# Tuning a minibinder against a gamma-glutamylcyclotransferase family protein

The target was a gamma-glutamylcyclotransferase family protein from Poseidonibacter lekithochrous.

Target sequence: MKNIAILVYGSLINKDELIGEGVDISSCTPVVLEGFKREFSQKSQRPIYLGSNKAVLTVIKDKNSFCNAILVPNIKEKDLEVLDHREAGYNRVKVSLDSLNFKYQALNEKIDEVYIYLGKDEFYDTSLVPIPKYLDICLKGASSWDEQFYNDFLKTTFTQEKSLKESIK

Starting minibinder, 85 residues: MTPLLRALREMWAALREAVDAHDGRFSEEQKAEAVRLKDREDRYAEDNDDDEALRPFADEVYEFYKDLAARTGILRAELGIDNFF

Folding the sequences together gives this model.
């Protein structure tokens, strides 16, 4: 049976958020994803954020960029269909395993397919600033993995063309 | 009905179903607080407020539901809380 994984790069890097979705944290692997840029440039379609004129995270393809993420394995194919429906503002895209750099820890199981959710073009707006509560969830999440992961998150996450490292005092 | 108010009402419906399905998982204090939040939600609906006016209260409701899921072990999706990427 195929071992399907998804890459999560926004609020779901937060362990409390993952646990809330029924994910076994011990199965997850922090990784670096090559060829993608993480940005606060997504207009959220979730009711709590709808109309706020502020951003949640997305990634865009960019051959000269990378960002860190959490690889969540053991996803059933039927669960991908549920996620597609729940994530109406995003498209599911297959990612090559060759794009993953296991910088933080070794991968201890075989992964057959990797997917990521990219924000839809119609909701992309680089002029937006982060939603404060969402940003807080992301920052706390990144810090809970380790200090190197947190620093990489700050360096590889952008808002209005500046990294969070440059923007946060 | 605005999208945010609809989401809050859907969360309340999901919580009622979860309480019925998971006997003993919810304390009386948790149930009482949920009812107090629902009463406040109903008052907002009578005033026909827009989602921007509703948002601070909705943040409070979302935080209560997230805490409720964590304490009971019931998944957020069962309580109607949307996931974030």

The site included a largely hydrophobic loop at P47–L50, an acidic stretch around E17 and E21, the basic K133, and a patch formed by L12, E87 and Y117. Binder helices 1 and 3 met the hydrophobic loop, helix 3 also reached K133, and the C-terminal tail covered the rest. All structures and outcomes here came from computation, and none was measured in an experiment.

Each step mutated the reference, meaning the best design up to that point. Mutations always refer to the binder.

## Step 1: R76T/F84L

In the tail, R76 formed a salt bridge with target E17 and a backbone hydrogen bond with G20, while F84 lay against target R46, Y49 and Y134. The pair was predicted to diminish binding and was dropped. The variant could not be placed reliably. Losing either the charge pair or the aromatic ring could have been responsible.

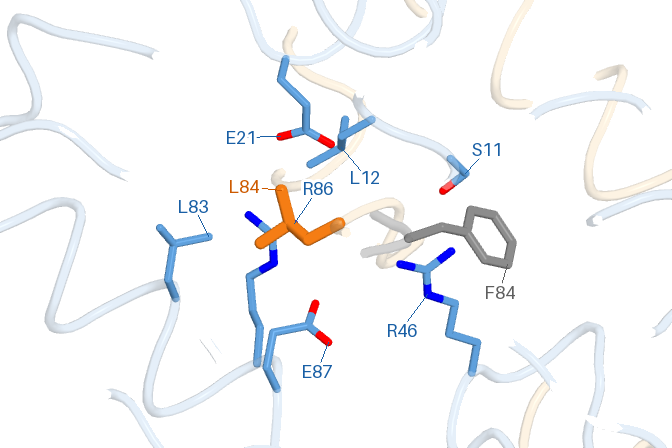
F84L near target S11, L12, R46, R86 and E87, with the old side chain gray, the new one orange and target residues blue. The close-ups each come from a single predicted structure, whose polar contacts are dashed; the discussion ignores those that don't recur across predictions.

## Step 2: F85P

The terminal F85 nestled against target V8, L12, E87 and Y117, and its backbone hydrogen-bonded to Y134. Proline was predicted to diminish binding greatly, leaving no dependable binding mode. Its small ring probably could not fill the same space, and it also restricts the backbone.

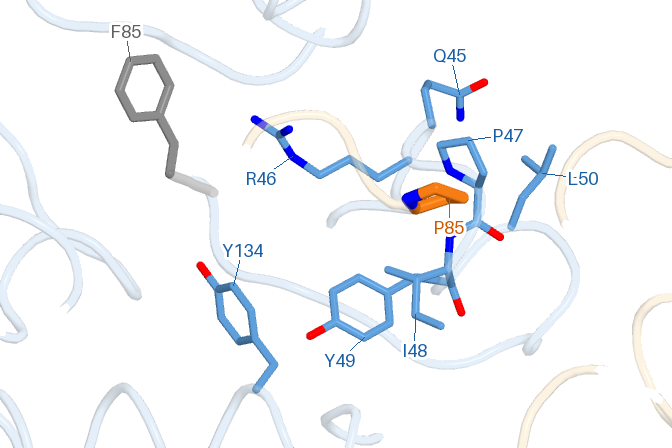
F85P laid onto the earlier design's pose, with target Q45–L50 and Y134.

## Step 3: L4W/F84L

L4 on helix 1 touched target P47 and I48, and F84 touched target R46, Y49 and Y134. Predicted binding diminished sharply, so the starting design remained the reference. No trustworthy pose emerged. Tryptophan may have crowded the target loop, but F84L was never tested alone, so its share was unclear.

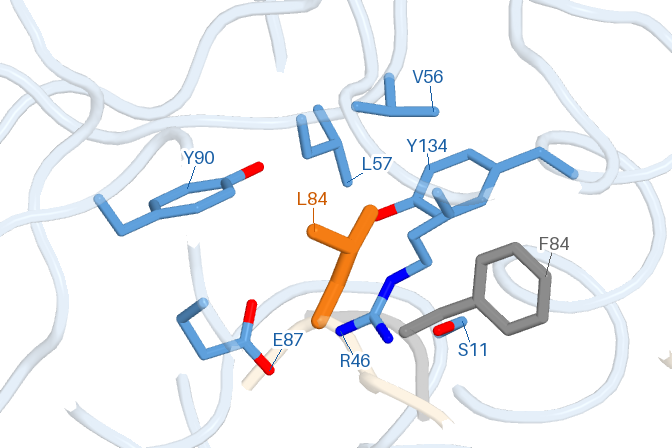
F84L with target S11, R46, V56, E87, Y90 and Y134.

## Step 4: K66N/N83Q

K66 on helix 3 only grazed target E17 and I137, while N83 in the tail rested on target E21. These mutations were predicted to diminish binding severely, and the binder's placement became uncertain. Such light contacts did not explain the size of the loss, although asparagine is generally a poor helix former.

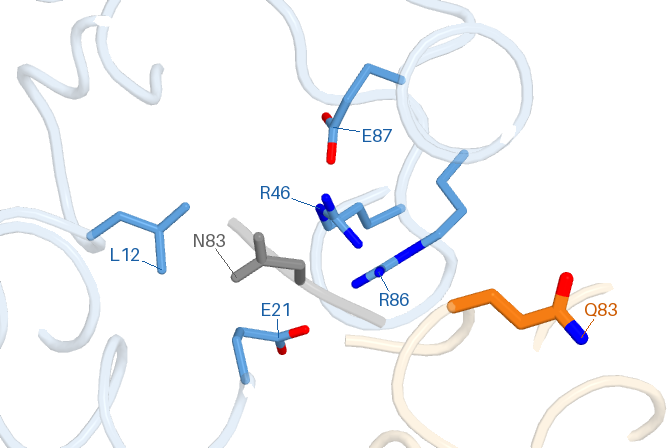
N83Q overlaid on the earlier design's pose, near target L12, E21, R46, R86 and E87.

## Step 5: D49P/R76F

D49 sat in a binder loop without lasting target contact, while R76 paired with target E17 and touched G20. The prediction was a large boost in binding, and this variant became the reference.

F76 kept the backbone hydrogen bond to target G20 and lay across E17, G20 and E21. Binder L75 gained contact with target G22, while binder N83 left target E21. A flat ring plausibly suited the surface exposed by a glycine, even between acidic neighbors. Proline may also have stiffened its loop, so neither mutation could take sole credit.

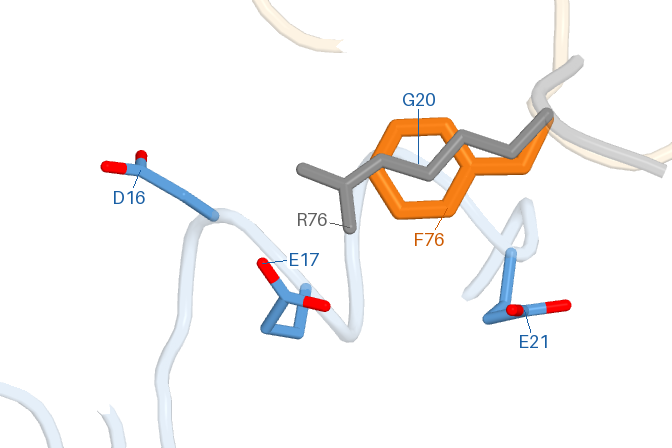
R76F beside target D16, E17, G20 and E21.

## Step 6: R55L/Y62R

On helix 3, R55 hydrogen-bonded to the backbone of target I48 and L50 and touched I48 and Y49. Binder Y62 also leaned on I48. Modelled binding was greatly diminished, with no reliable pose. Leucine cannot donate side-chain hydrogen bonds, and arginine would bring charge to a hydrophobic contact, so both were plausible causes.

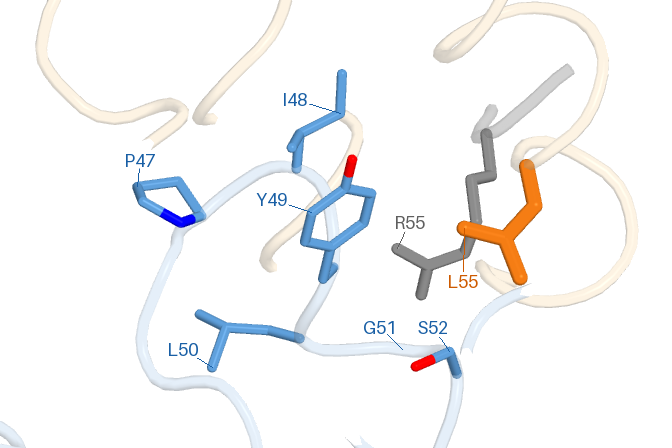
R55L along the target loop from P47 to S52.

## Step 7: A58E/E63W

Also on helix 3, A58 brushed target I48 and E63 formed a salt bridge with target K133. The combination was predicted to diminish binding substantially and was discarded. Without a dependable complex to inspect, the likely explanations were a lost charge pair or an acid pressed against isoleucine.

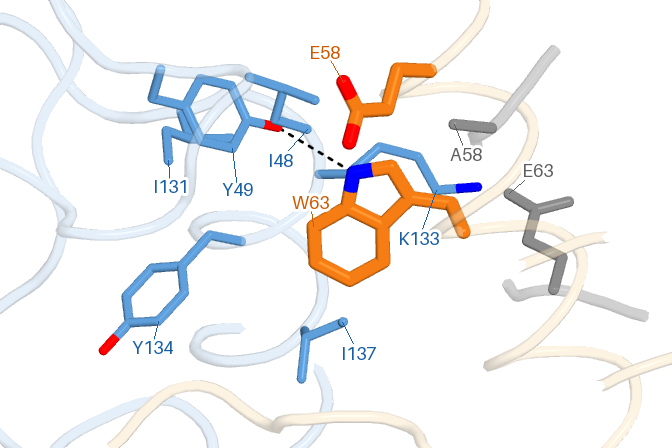
A58E/E63W with target I48, Y49, K133, Y134 and I137.

## Step 8: E63D

This mutation shortened the helix 3 acid facing target K133 by one methylene. It was predicted to boost binding and joined D49P/R76F in the reference. D63 retained the salt bridge. A shorter side chain may have held that pairing with less freedom to lose, but the contacts alone did not explain the gain.

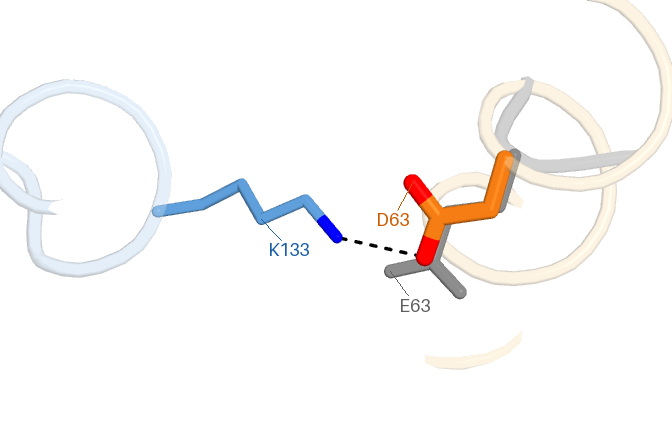
E63D opposite target K133.

## Step 9: R55N/A58M

R55 still hydrogen-bonded to the backbone of target I48 and L50 and now touched S52, while A58 sat at the edge of target I48. A steep drop in predicted binding followed, and the pose became uncertain. Asparagine was probably too short to replace arginine's reach, though methionine could also have crowded the loop.

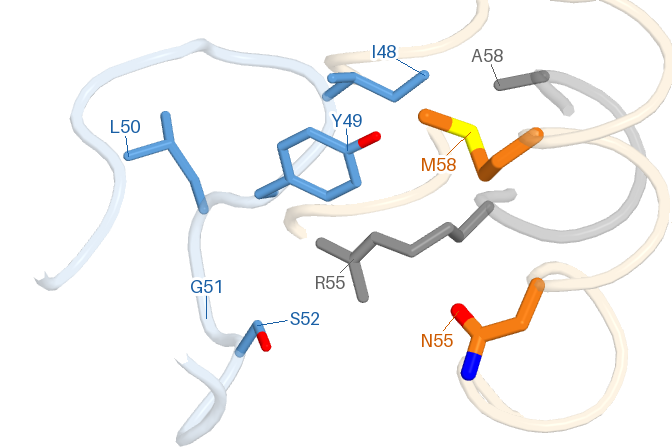
R55N/A58M beside target I48, Y49, L50, G51 and S52.

## Step 10: L75T/D82M

In the tail, L75 covered target G22, and D82 made only glancing contact with target R46 and P47. Together the mutations were predicted to diminish binding markedly.

T75 touched target E21 instead, and M82 skimmed target R86. Helix 3 contacts changed too: D59 met target K133, Y62 hydrogen-bonded to target E17, and R55 lost target S52. The new contacts apparently did not make up for less hydrophobic cover at G22 or the removal of an acid near R46.

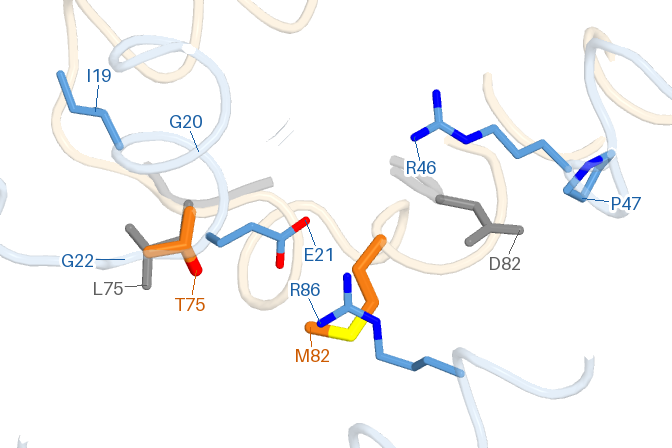
L75T/D82M with target E21, G22, R46, P47 and R86.

## Step 11: D59N/F85M

D59 on helix 3 lightly contacted target I48 and K133, while F85 occupied the patch of target V8, L12, E87 and Y117. Binding was predicted to diminish, and the reference stayed unchanged.

N59 grazed target I48 and Y49, and binder R55 lost target S52. M85 retained target E87 and Y117 and made a backbone hydrogen bond to L12, but lost the packing against V8 and L12 and the bond to Y134. Flexible methionine seemed only a partial substitute for the ring, although D59N may have contributed.

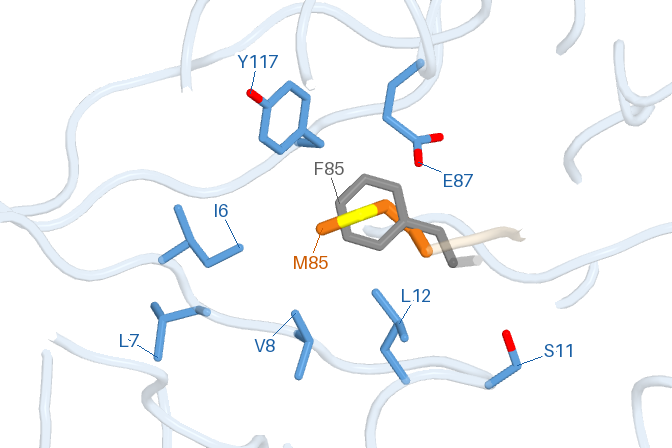
F85M among target V8, S11, L12, E87 and Y117.

## Step 12: F76K

F76 in the tail spanned target E17, G20 and E21. Lysine alone was predicted to diminish binding drastically, and no convincing pose remained. A positive charge might look ideal beside two glutamates, but this result suggested that broad, flat packing mattered more here.

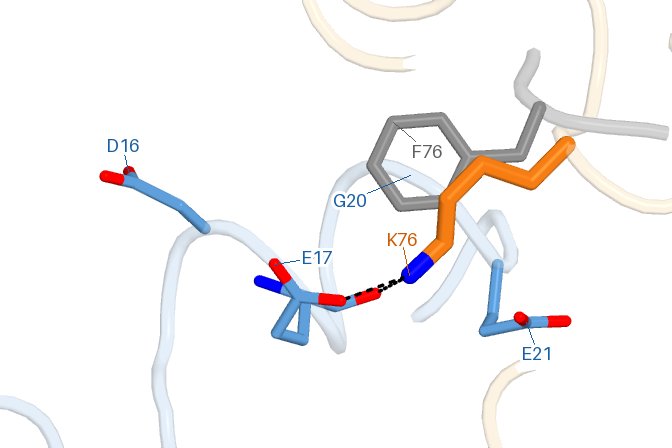
F76K near target D16, E17, G20 and E21.

## Step 13: R55L/K66R

On helix 3, R55 held the backbone of target I48 and L50, and K66 by now formed a salt bridge with target E17. Computed binding diminished heavily, and neither mutation was kept.

L55 touched target Y49 without the hydrogen bonds. R66 preserved the salt bridge but approached the like-charged target R46. Binder D59 gained contacts with target Y49 and K133, whereas P3 lost target L50 and F84 lost its backbone bond to target S11. Weaker anchoring of the target loop fitted every R55 replacement, though repulsion could have added to this loss.

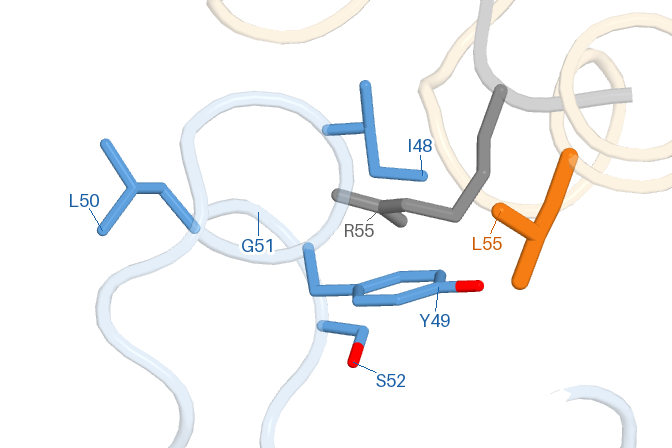
R55L against target I48, Y49, L50, G51 and S52.

## Step 14: N83V/F84D

The tail's contacts had shifted since the start. N83 now hydrogen-bonded to target E17 and R86, while F84 lay against target R86 and E87 with a backbone bond to S11. The pair was predicted to boost binding and was carried into the reference.

V83 contacted target L12 and E21, and its backbone bonded to R46. D84 kept the S11 bond, hydrogen-bonded to target S44 and Y90, touched V56 and formed a salt bridge with R46. Binder F85 gained backbone bonds to target G10 and L12 while losing V8. The carboxylate probably suited this cluster of hydrogen-bond donors, with valine adding hydrophobic contact, but their effects were not separated.

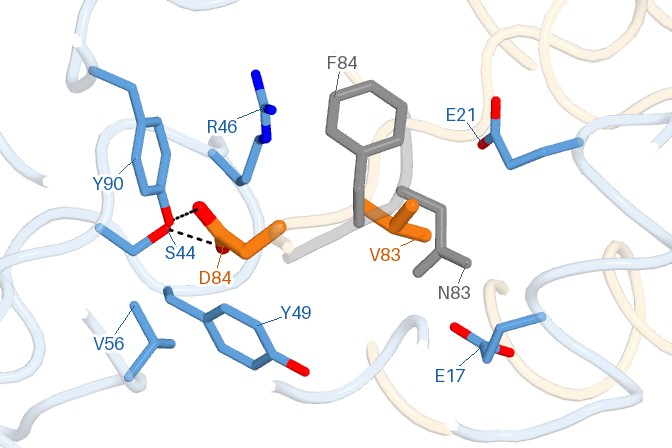
N83V/F84D with target E17, E21, S44, R46, V56 and Y90.

## Step 15: Y62I/F76N

Y62 on helix 3 rested against target I48, and F76 covered target E17, G20 and E21. These mutations were predicted to diminish binding greatly and were rejected.

I62 still reached target I48, but N76 retained only G20, including the backbone bond. Binder L75 lost target G22, and R55 lost its bond to target L50 and its contact with S52. The smaller side chains may have loosened both the tail and helix 3.

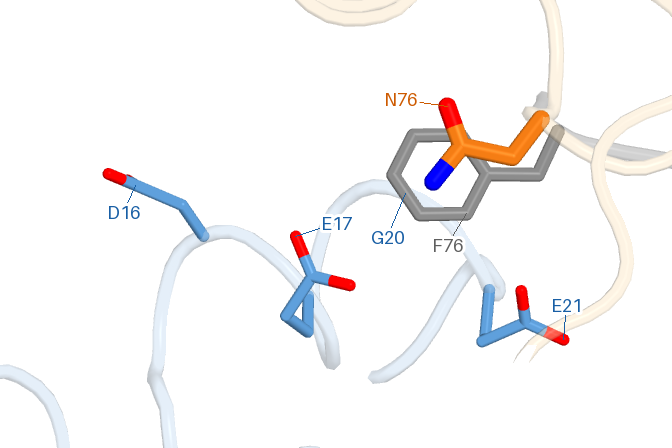
F76N next to target D16, E17, G20 and E21.

## The final design and what the target wants

The best design came from step 14 and carried D49P/E63D/R76F/N83V/F84D. Its interface was modelled with confidence, and its predicted binding was far better than that of the start.

Final sequence: MTPLLRALREMWAALREAVDAHDGRFSEEQKAEAVRLKDREDRYAEDNPDDEALRPFADEVYDFYKDLAARTGILFAELGIDVDF

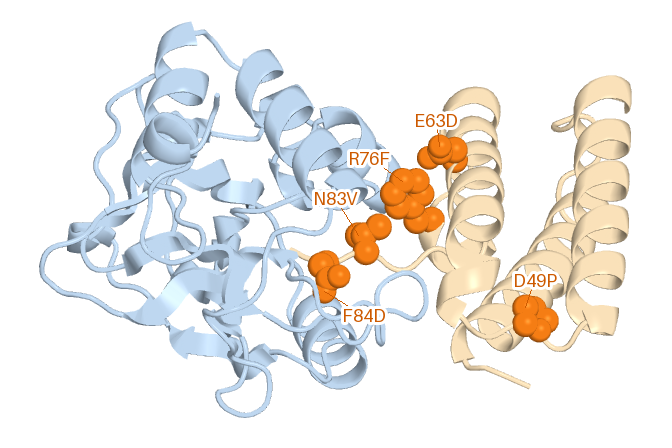
The final complex, with the target pale blue, the binder pale orange and side chains that differ from the start as orange spheres.

In the binder's tail, the predictions favored phenylalanine at 76 over target G20, and another at 85 against target L12, E87 and Y117. They also favored a small hydrophobe at 83 together with aspartate at 84, facing target S44, R46 and Y90. In the final model, binder L75 covered target G22 and D82 also paired with R46.

On the helices, the favored design set P3, L4, A7 and Y62 against the target's P47–L50 loop, with arginine at 55 reaching that loop's backbone. Aspartate was preferred over glutamate at 63 opposite target K133, and lysine at 66 paired with target E17.

The clearest things to avoid, according to the predictions, were lysine at 76 and proline at 85, each tested alone. Replacing R55 or Y62, enlarging A58 and putting small polar residues at 75 or 76 were also disfavored, although that evidence came only from paired mutations.